# Side-chain replacements in a minibinder against a phage head-tail joining protein

The target was a phage head-tail joining protein from Lactococcus, or possibly one domain of it. The site lay on its strands, where hydrophobic and charged side chains sat close together.

Target sequence: MGLLLKEDIKIQRVGAINQFGDTLYEEPFVIDGVEIERFPLFLVDNGQRVKRQRAKVTIFSSKDYSKKNLLHARVTDEDCRIYFIIKVCPRKNDEDNIIRTEIILEEEGGGDDN

Starting 68-residue minibinder: PSYYSEEEVEELLEAVENADPEEADEIANFAFEVRMLREDYEDLFDSDEERDRFIDEAEEIYEEAANQ

Modelled complex:
Amino acid sequence: MGLLLKEDIKIQRVGAINQFGDTLYEEPFVIDGVEIERFPLFLVDNGQRVKRQRAKVTIFSSKDYSKKNLLHARVTDEDCRIYFIIKVCPRKNDEDNIIRTEIILEEEGGGDDN
Amino acid sequence: PSYYSEEEVEELLEAVENADPEEADEIANFAFEVRMLREDYEDLFDSDEERDRFIDEAEEIYEEAANQ
Repeated sequence: MGLLLKEDIKIQRVGAINQFGDTLYEEPFVIDGVEIERFPLFLVDNGQRVKRQRAKVTIFSSKDYSKKNLLHARVTDEDCRIYFIIKVCPRKNDEDNIIRTEIILEEEGGGDDN
Repeated sequence: PSYYSEEEVEELLEAVENADPEEADEIANFAFEVRMLREDYEDLFDSDEERDRFIDEAEEIYEEAANQ
């Protein structure tokens, strides 16, 4: 059994889109003690291999985060890296109770990373 | 929804089985997703040993292609 290091993250849900097409985010809230595992995504852009960072966040809570409108939310980690939520996966035990939620993040700039 | 369709999963499994170097980046991406989202892919493999062997094979294909 090993000791797992945990982080706190800030989450800002999508609020509105202004007249210029910019996304306006809601006030941040903090989730304490999440686990973050970072992994790459490999892409080809103009014949060049590029790497984009993704992360898996695990929230150890019985809350149903799939109902919290988190898709596309902005996430900021303790190193001030910025990600966007692309997938929210609640995980359940044998009694159909949520015991954790796994969230997949993609780093800022994904639209032009190619 | 899953990052890969059922048909895409089948194609990627065959690409790893055939050691297809033209699919190396997508094979690596799939292997990372299998590792990160184990529960979404739990029924794809008969055991954790089979899953880990698949991931090792996928990484070898990727590394061999990157060195060409």

All structures and binding effects described here were computed, and experiments would be needed to confirm them. Each variant was made from, and compared with, the incumbent, the best design up to that point.

## Helix 2 and its surroundings

The first variant carried asparagine in place of Pro1, valine in place of Asp25 and aspartate in place of Asn29, and computed binding went down. Originally, binder Pro1 made a backbone hydrogen bond to target Lys87, while on helix 2, Asp25 lay against target Phe42 and Arg49. Binder Asn29 touched target Leu41 and Phe42 and hydrogen-bonded to the latter's backbone. The variant had no reliable pose, leaving its contacts unknown.

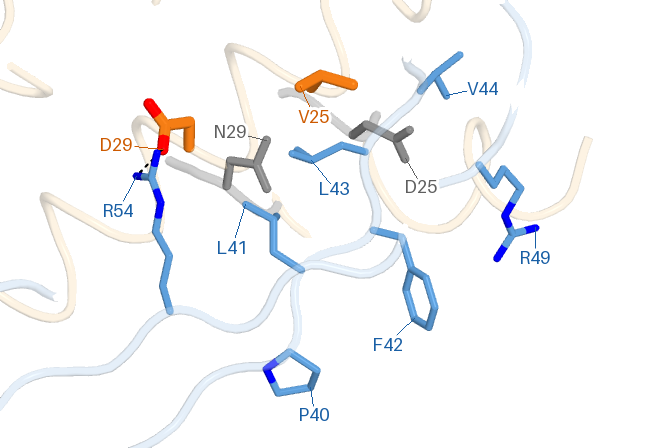
Aspartate in place of Asn29 and valine in place of Asp25 near target Leu41, Phe42 and Arg49, with old side chains gray, new ones orange and target residues blue. In every panel, a dashed line is a polar contact in that particular model; a bond that most other predictions lack is treated as absent in the text.

Glycine in place of Ser2, serine in place of Asn29 and aspartate in place of Glu39 underperformed in silico, with no dependable pose. Binder Glu39, in a loop, had formed salt bridges with target Arg91 and Arg100. The shorter side chains at 29 and 39 may have fallen short of their partners.

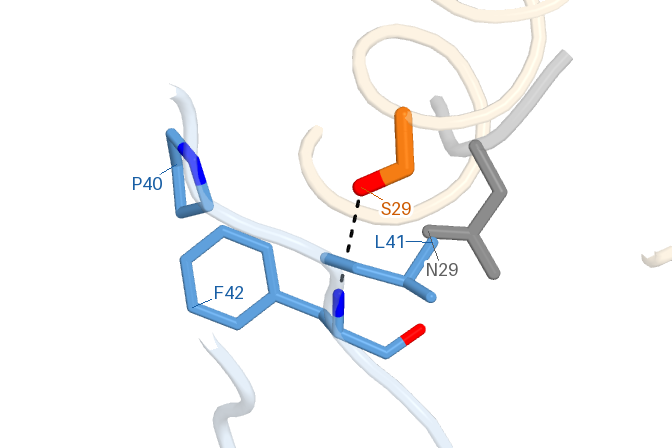
Serine in place of Asn29 beside target Pro40, Leu41 and Phe42.

With phenylalanine in place of Asp25 and lysine in place of Glu33, the design was inferior by the score and could not be placed confidently. Binder Glu33 had grazed target Lys87, so charge repulsion was one possible cause, and crowding near target Phe42 another.

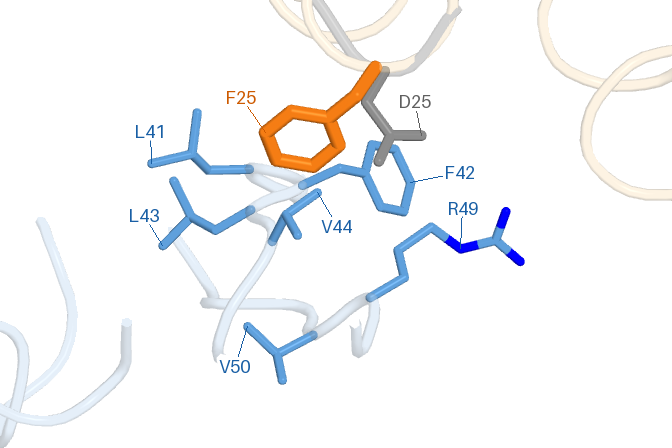
Phenylalanine in place of Asp25, overlaid on the earlier pose, near target Phe42 and Arg49.

Glutamate in place of Asp25, aspartate in place of Asn29 and glutamate in place of Phe32 sent computed binding down and left the pose uncertain. Binder Phe32 had rested on target Phe39 and Pro40, a nonpolar surface that probably suited a carboxylate poorly.

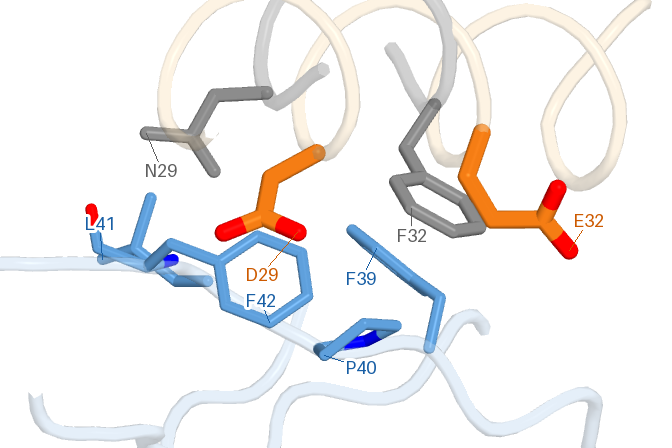
Aspartate in place of Asn29 and glutamate in place of Phe32, overlaid on the earlier pose, near target Phe39 and Phe42.

A variant with glutamate in place of Asn29, tryptophan in place of Glu33 and aspartate in place of Tyr62 underperformed in silico. No trustworthy complex emerged. Binder Asn29 and Tyr62, the latter on helix 3, had both contacted target Phe42, and acids around that ring may have been unfavorable.

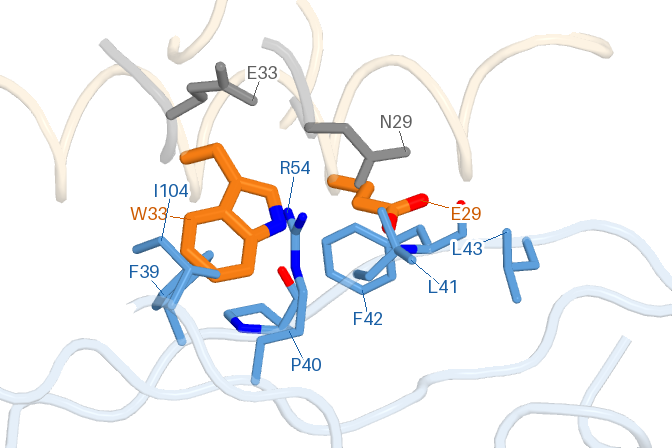
Glutamate in place of Asn29 and tryptophan in place of Glu33, overlaid on the earlier pose, near target Phe39, Phe42 and Arg54.

Glutamate in place of Asp25, alone, left computed binding about level. The longer side chain reached target Val44 and formed a salt bridge with target Arg49, but left target Phe42. Binder Arg35 also gained contact with target Phe39, and binder Met36 with target Arg54 and Ile104. These gains brought no clear advantage, and the starting design remained the incumbent.

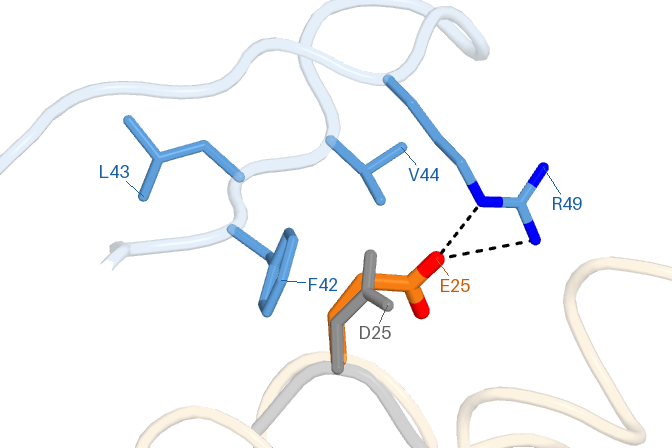
Glutamate in place of Asp25 near target Phe42, Val44 and Arg49.

Glycine in place of Ala28 was inferior by the score, with no reliable pose. The binder lost a methyl group that had touched target Phe42, and glycine's flexibility may also have weakened helix 2.

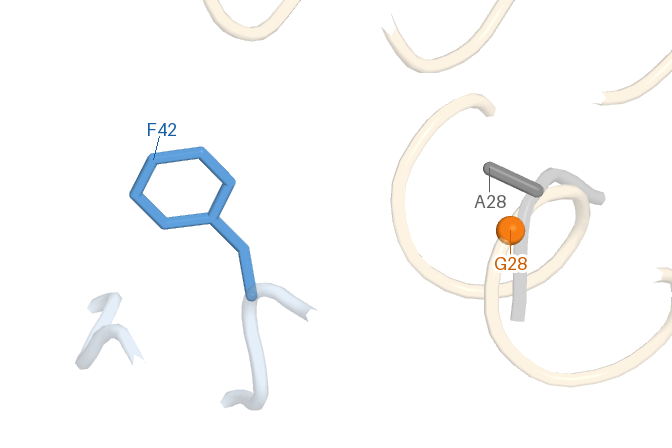
Glycine in place of Ala28 beside target Phe42.

With glutamate in place of Asn18, threonine in place of Asn29 and glutamate in place of Phe32, computed binding went down and the placement was unresolved. Binder Asn18, on helix 1, had no lasting target contact. Disturbing the hydrogen bond at 29 or the nonpolar packing at 32 seemed the likelier cause.

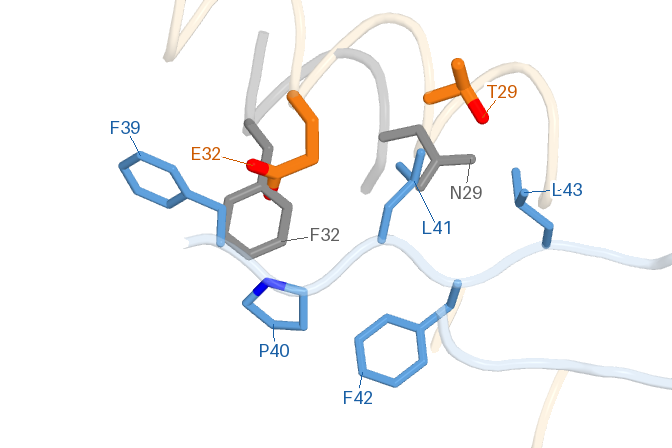
Threonine in place of Asn29 and glutamate in place of Phe32 near target Phe39, Pro40 and Phe42.

## The loops and neighboring helical positions

Asparagine in place of Pro1 together with leucine in place of Ala66 underperformed in silico and gave no dependable pose. Binder Pro1 had bonded to target Lys87 through backbone, and binder Ala66 had no steady partner, so the contacts offered little explanation.

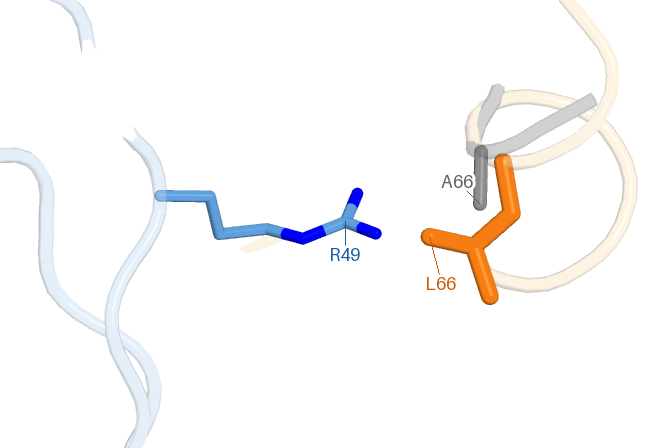
Leucine in place of Ala66, overlaid on the earlier pose, near target Arg49.

The combination of leucine in place of Val16, threonine in place of Asn29 and isoleucine in place of Leu37 was inferior by the score. Its binding mode was uncertain. Binder Val16 had made no steady contact, whereas binder Leu37 had leaned on target Ile104. Branching close to the backbone may have fitted poorly at 29 or 37.

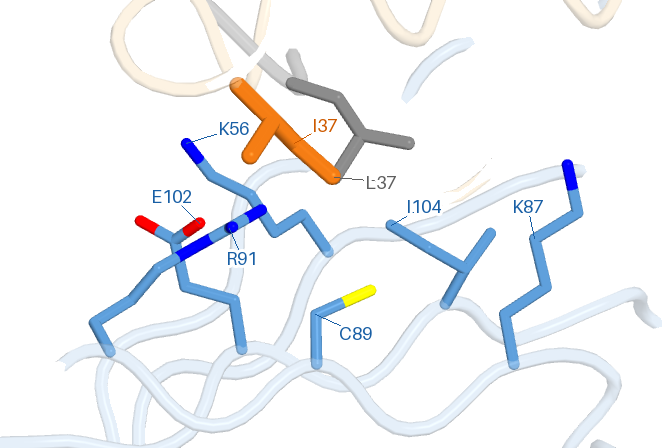
Isoleucine in place of Leu37 near target Lys87, Cys89 and Ile104.

Alanine in place of Leu37 sent computed binding down, again without a reliable pose. A methyl group was probably too small to preserve the loop's hydrophobic contact with target Ile104.

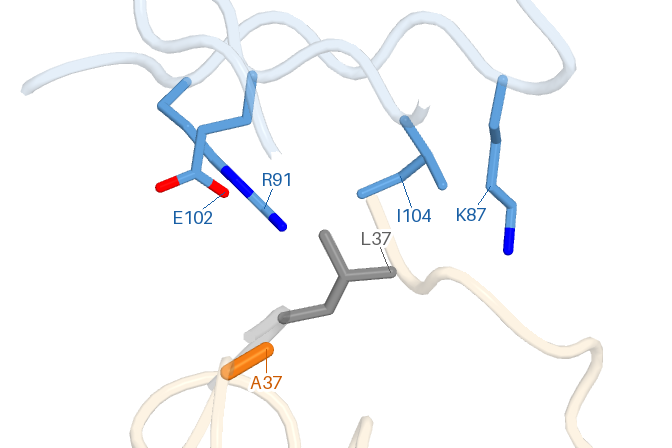
Alanine in place of Leu37 near target Lys87 and Ile104.

A variant with asparagine in place of Pro1, glutamate in place of Asp25 and tryptophan in place of Glu39 outperformed the starting design in silico and became the incumbent. Binder Glu25 lay along target Phe42, Leu43 and Val44 and formed a salt bridge with target Arg49. Binder Trp39 still rested on target Arg91, giving up its predecessor's salt bridges but also a like-charge approach to target Glu102. Target Lys87 lost its hydrogen bond with binder position 1 and its salt bridge with binder Asp40. Relief of repulsion may have helped, and Glu25 alone had been neutral, but no variant isolated the tryptophan.

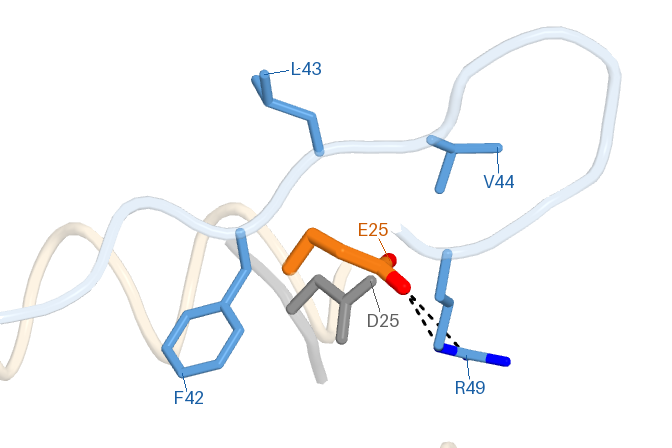
Glutamate in place of Asp25 alongside target Phe42, Leu43, Val44 and Arg49.

With phenylalanine in place of Tyr3, computed binding went up, and the replacement was kept. In the binder's N-terminal loop, tyrosine had only brushed target Lys87, whereas phenylalanine settled against target Ile86, Lys87 and Ile104. Removing the hydroxyl probably let the ring sit on this largely nonpolar patch. Binder Asn1 gained a backbone hydrogen bond to target Lys87, while binder Glu33 lost a salt bridge to it.

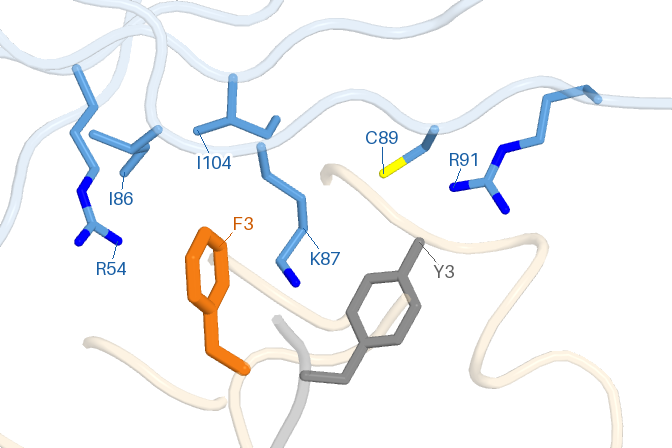
Phenylalanine in place of Tyr3 near target Ile86, Lys87 and Ile104.

## Around target Phe42, Arg49 and Lys87

Leucine in place of Phe32 with phenylalanine in place of Glu59 was superior by the score, and both were carried forward. Like the incumbent's ring, binder Leu32 contacted target Phe39, Pro40 and Phe42, while binder Phe59, on helix 3, gained only a glancing contact with target Phe42. These small differences did not explain the gain or show which replacement produced it.

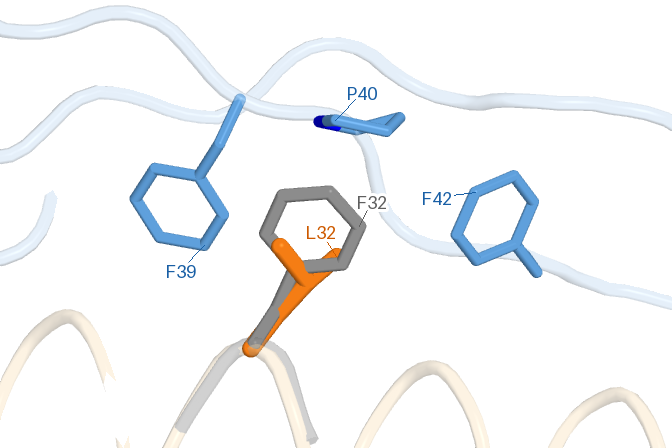
Leucine in place of Phe32 beside target Phe39, Pro40 and Phe42.

Asparagine in place of Glu25 underperformed the incumbent in silico. It still touched target Phe42 and added a hydrogen bond to the backbone of target Leu43, but lost target Val44 and Arg49. The new bond apparently did not make up for the packing and salt bridge.

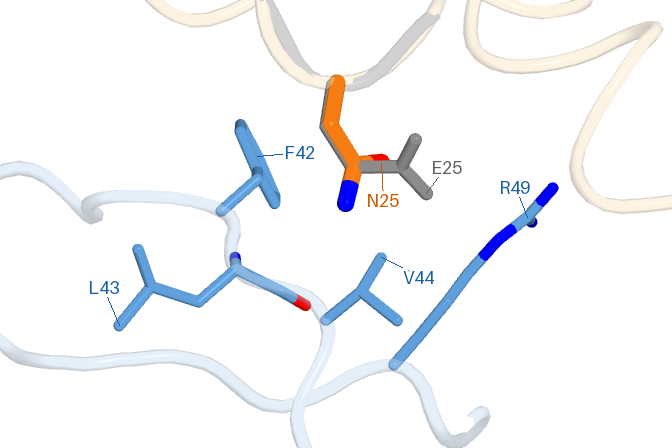
Asparagine in place of Glu25 near target Phe42, Leu43, Val44 and Arg49.

With tyrosine in place of Phe3 and lysine in place of Ala66, computed binding went down sharply, and no credible pose remained. The hydroxyl returned to a ring that had lain against target Ile86 and Ile104. Binder Ala66 had by then come to touch target Arg49, which could repel a lysine. Either replacement, or both, may have contributed.

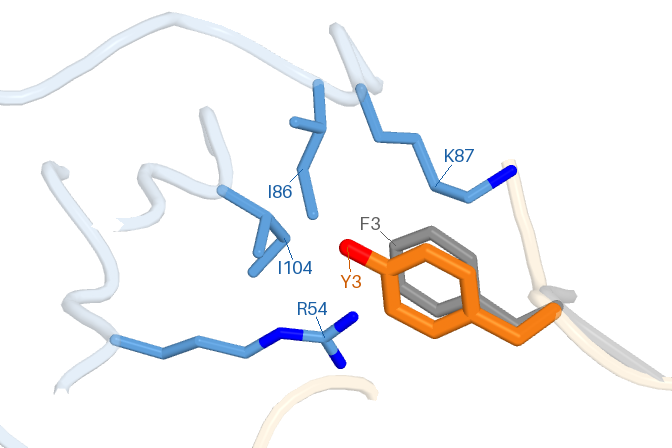
Tyrosine in place of Phe3, overlaid on the earlier pose, near target Ile86, Lys87 and Ile104.

## The whole interface

The best design carried Asn1, Phe3, Glu25, Leu32, Trp39 and Phe59. It was far superior to the start by the score, and its interface was predicted with confidence.

Final sequence: NSFYSEEEVEELLEAVENADPEEAEEIANFALEVRMLRWDYEDLFDSDEERDRFIDEAFEIYEEAANQ

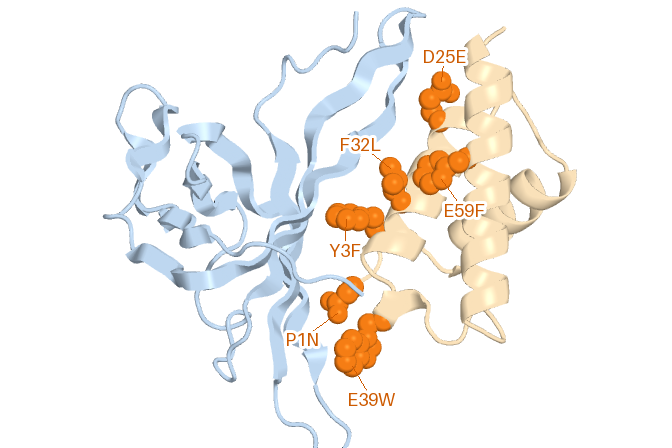
The final complex, with the target pale blue, the binder pale orange and side chains that differ from the start as orange spheres.

The predictions favored a binder that surrounded target Phe42 with a small Ala28, a hydrogen-bonding Asn29, a nonpolar residue at 32 and an aromatic Tyr62. At binder position 25, they preferred glutamate, which reached target Arg49, to asparagine. Binder Met36, never varied, lay across target Glu37, Phe39 and Lys56. Hydrophobic Phe3 and Leu37 in the binder covered target Ile104, while binder Trp39 rested on target Arg91 and Arg100, and binder Asp40 paired with target Arg91.

The predictions disfavored trimming binder Ala28 or Leu37 and keeping a hydroxyl on the ring at 3. Replacements of binder Asn29, acids at 32 or 62 and lysine at 66 also looked best avoided, although these were tested only in combination with other changes.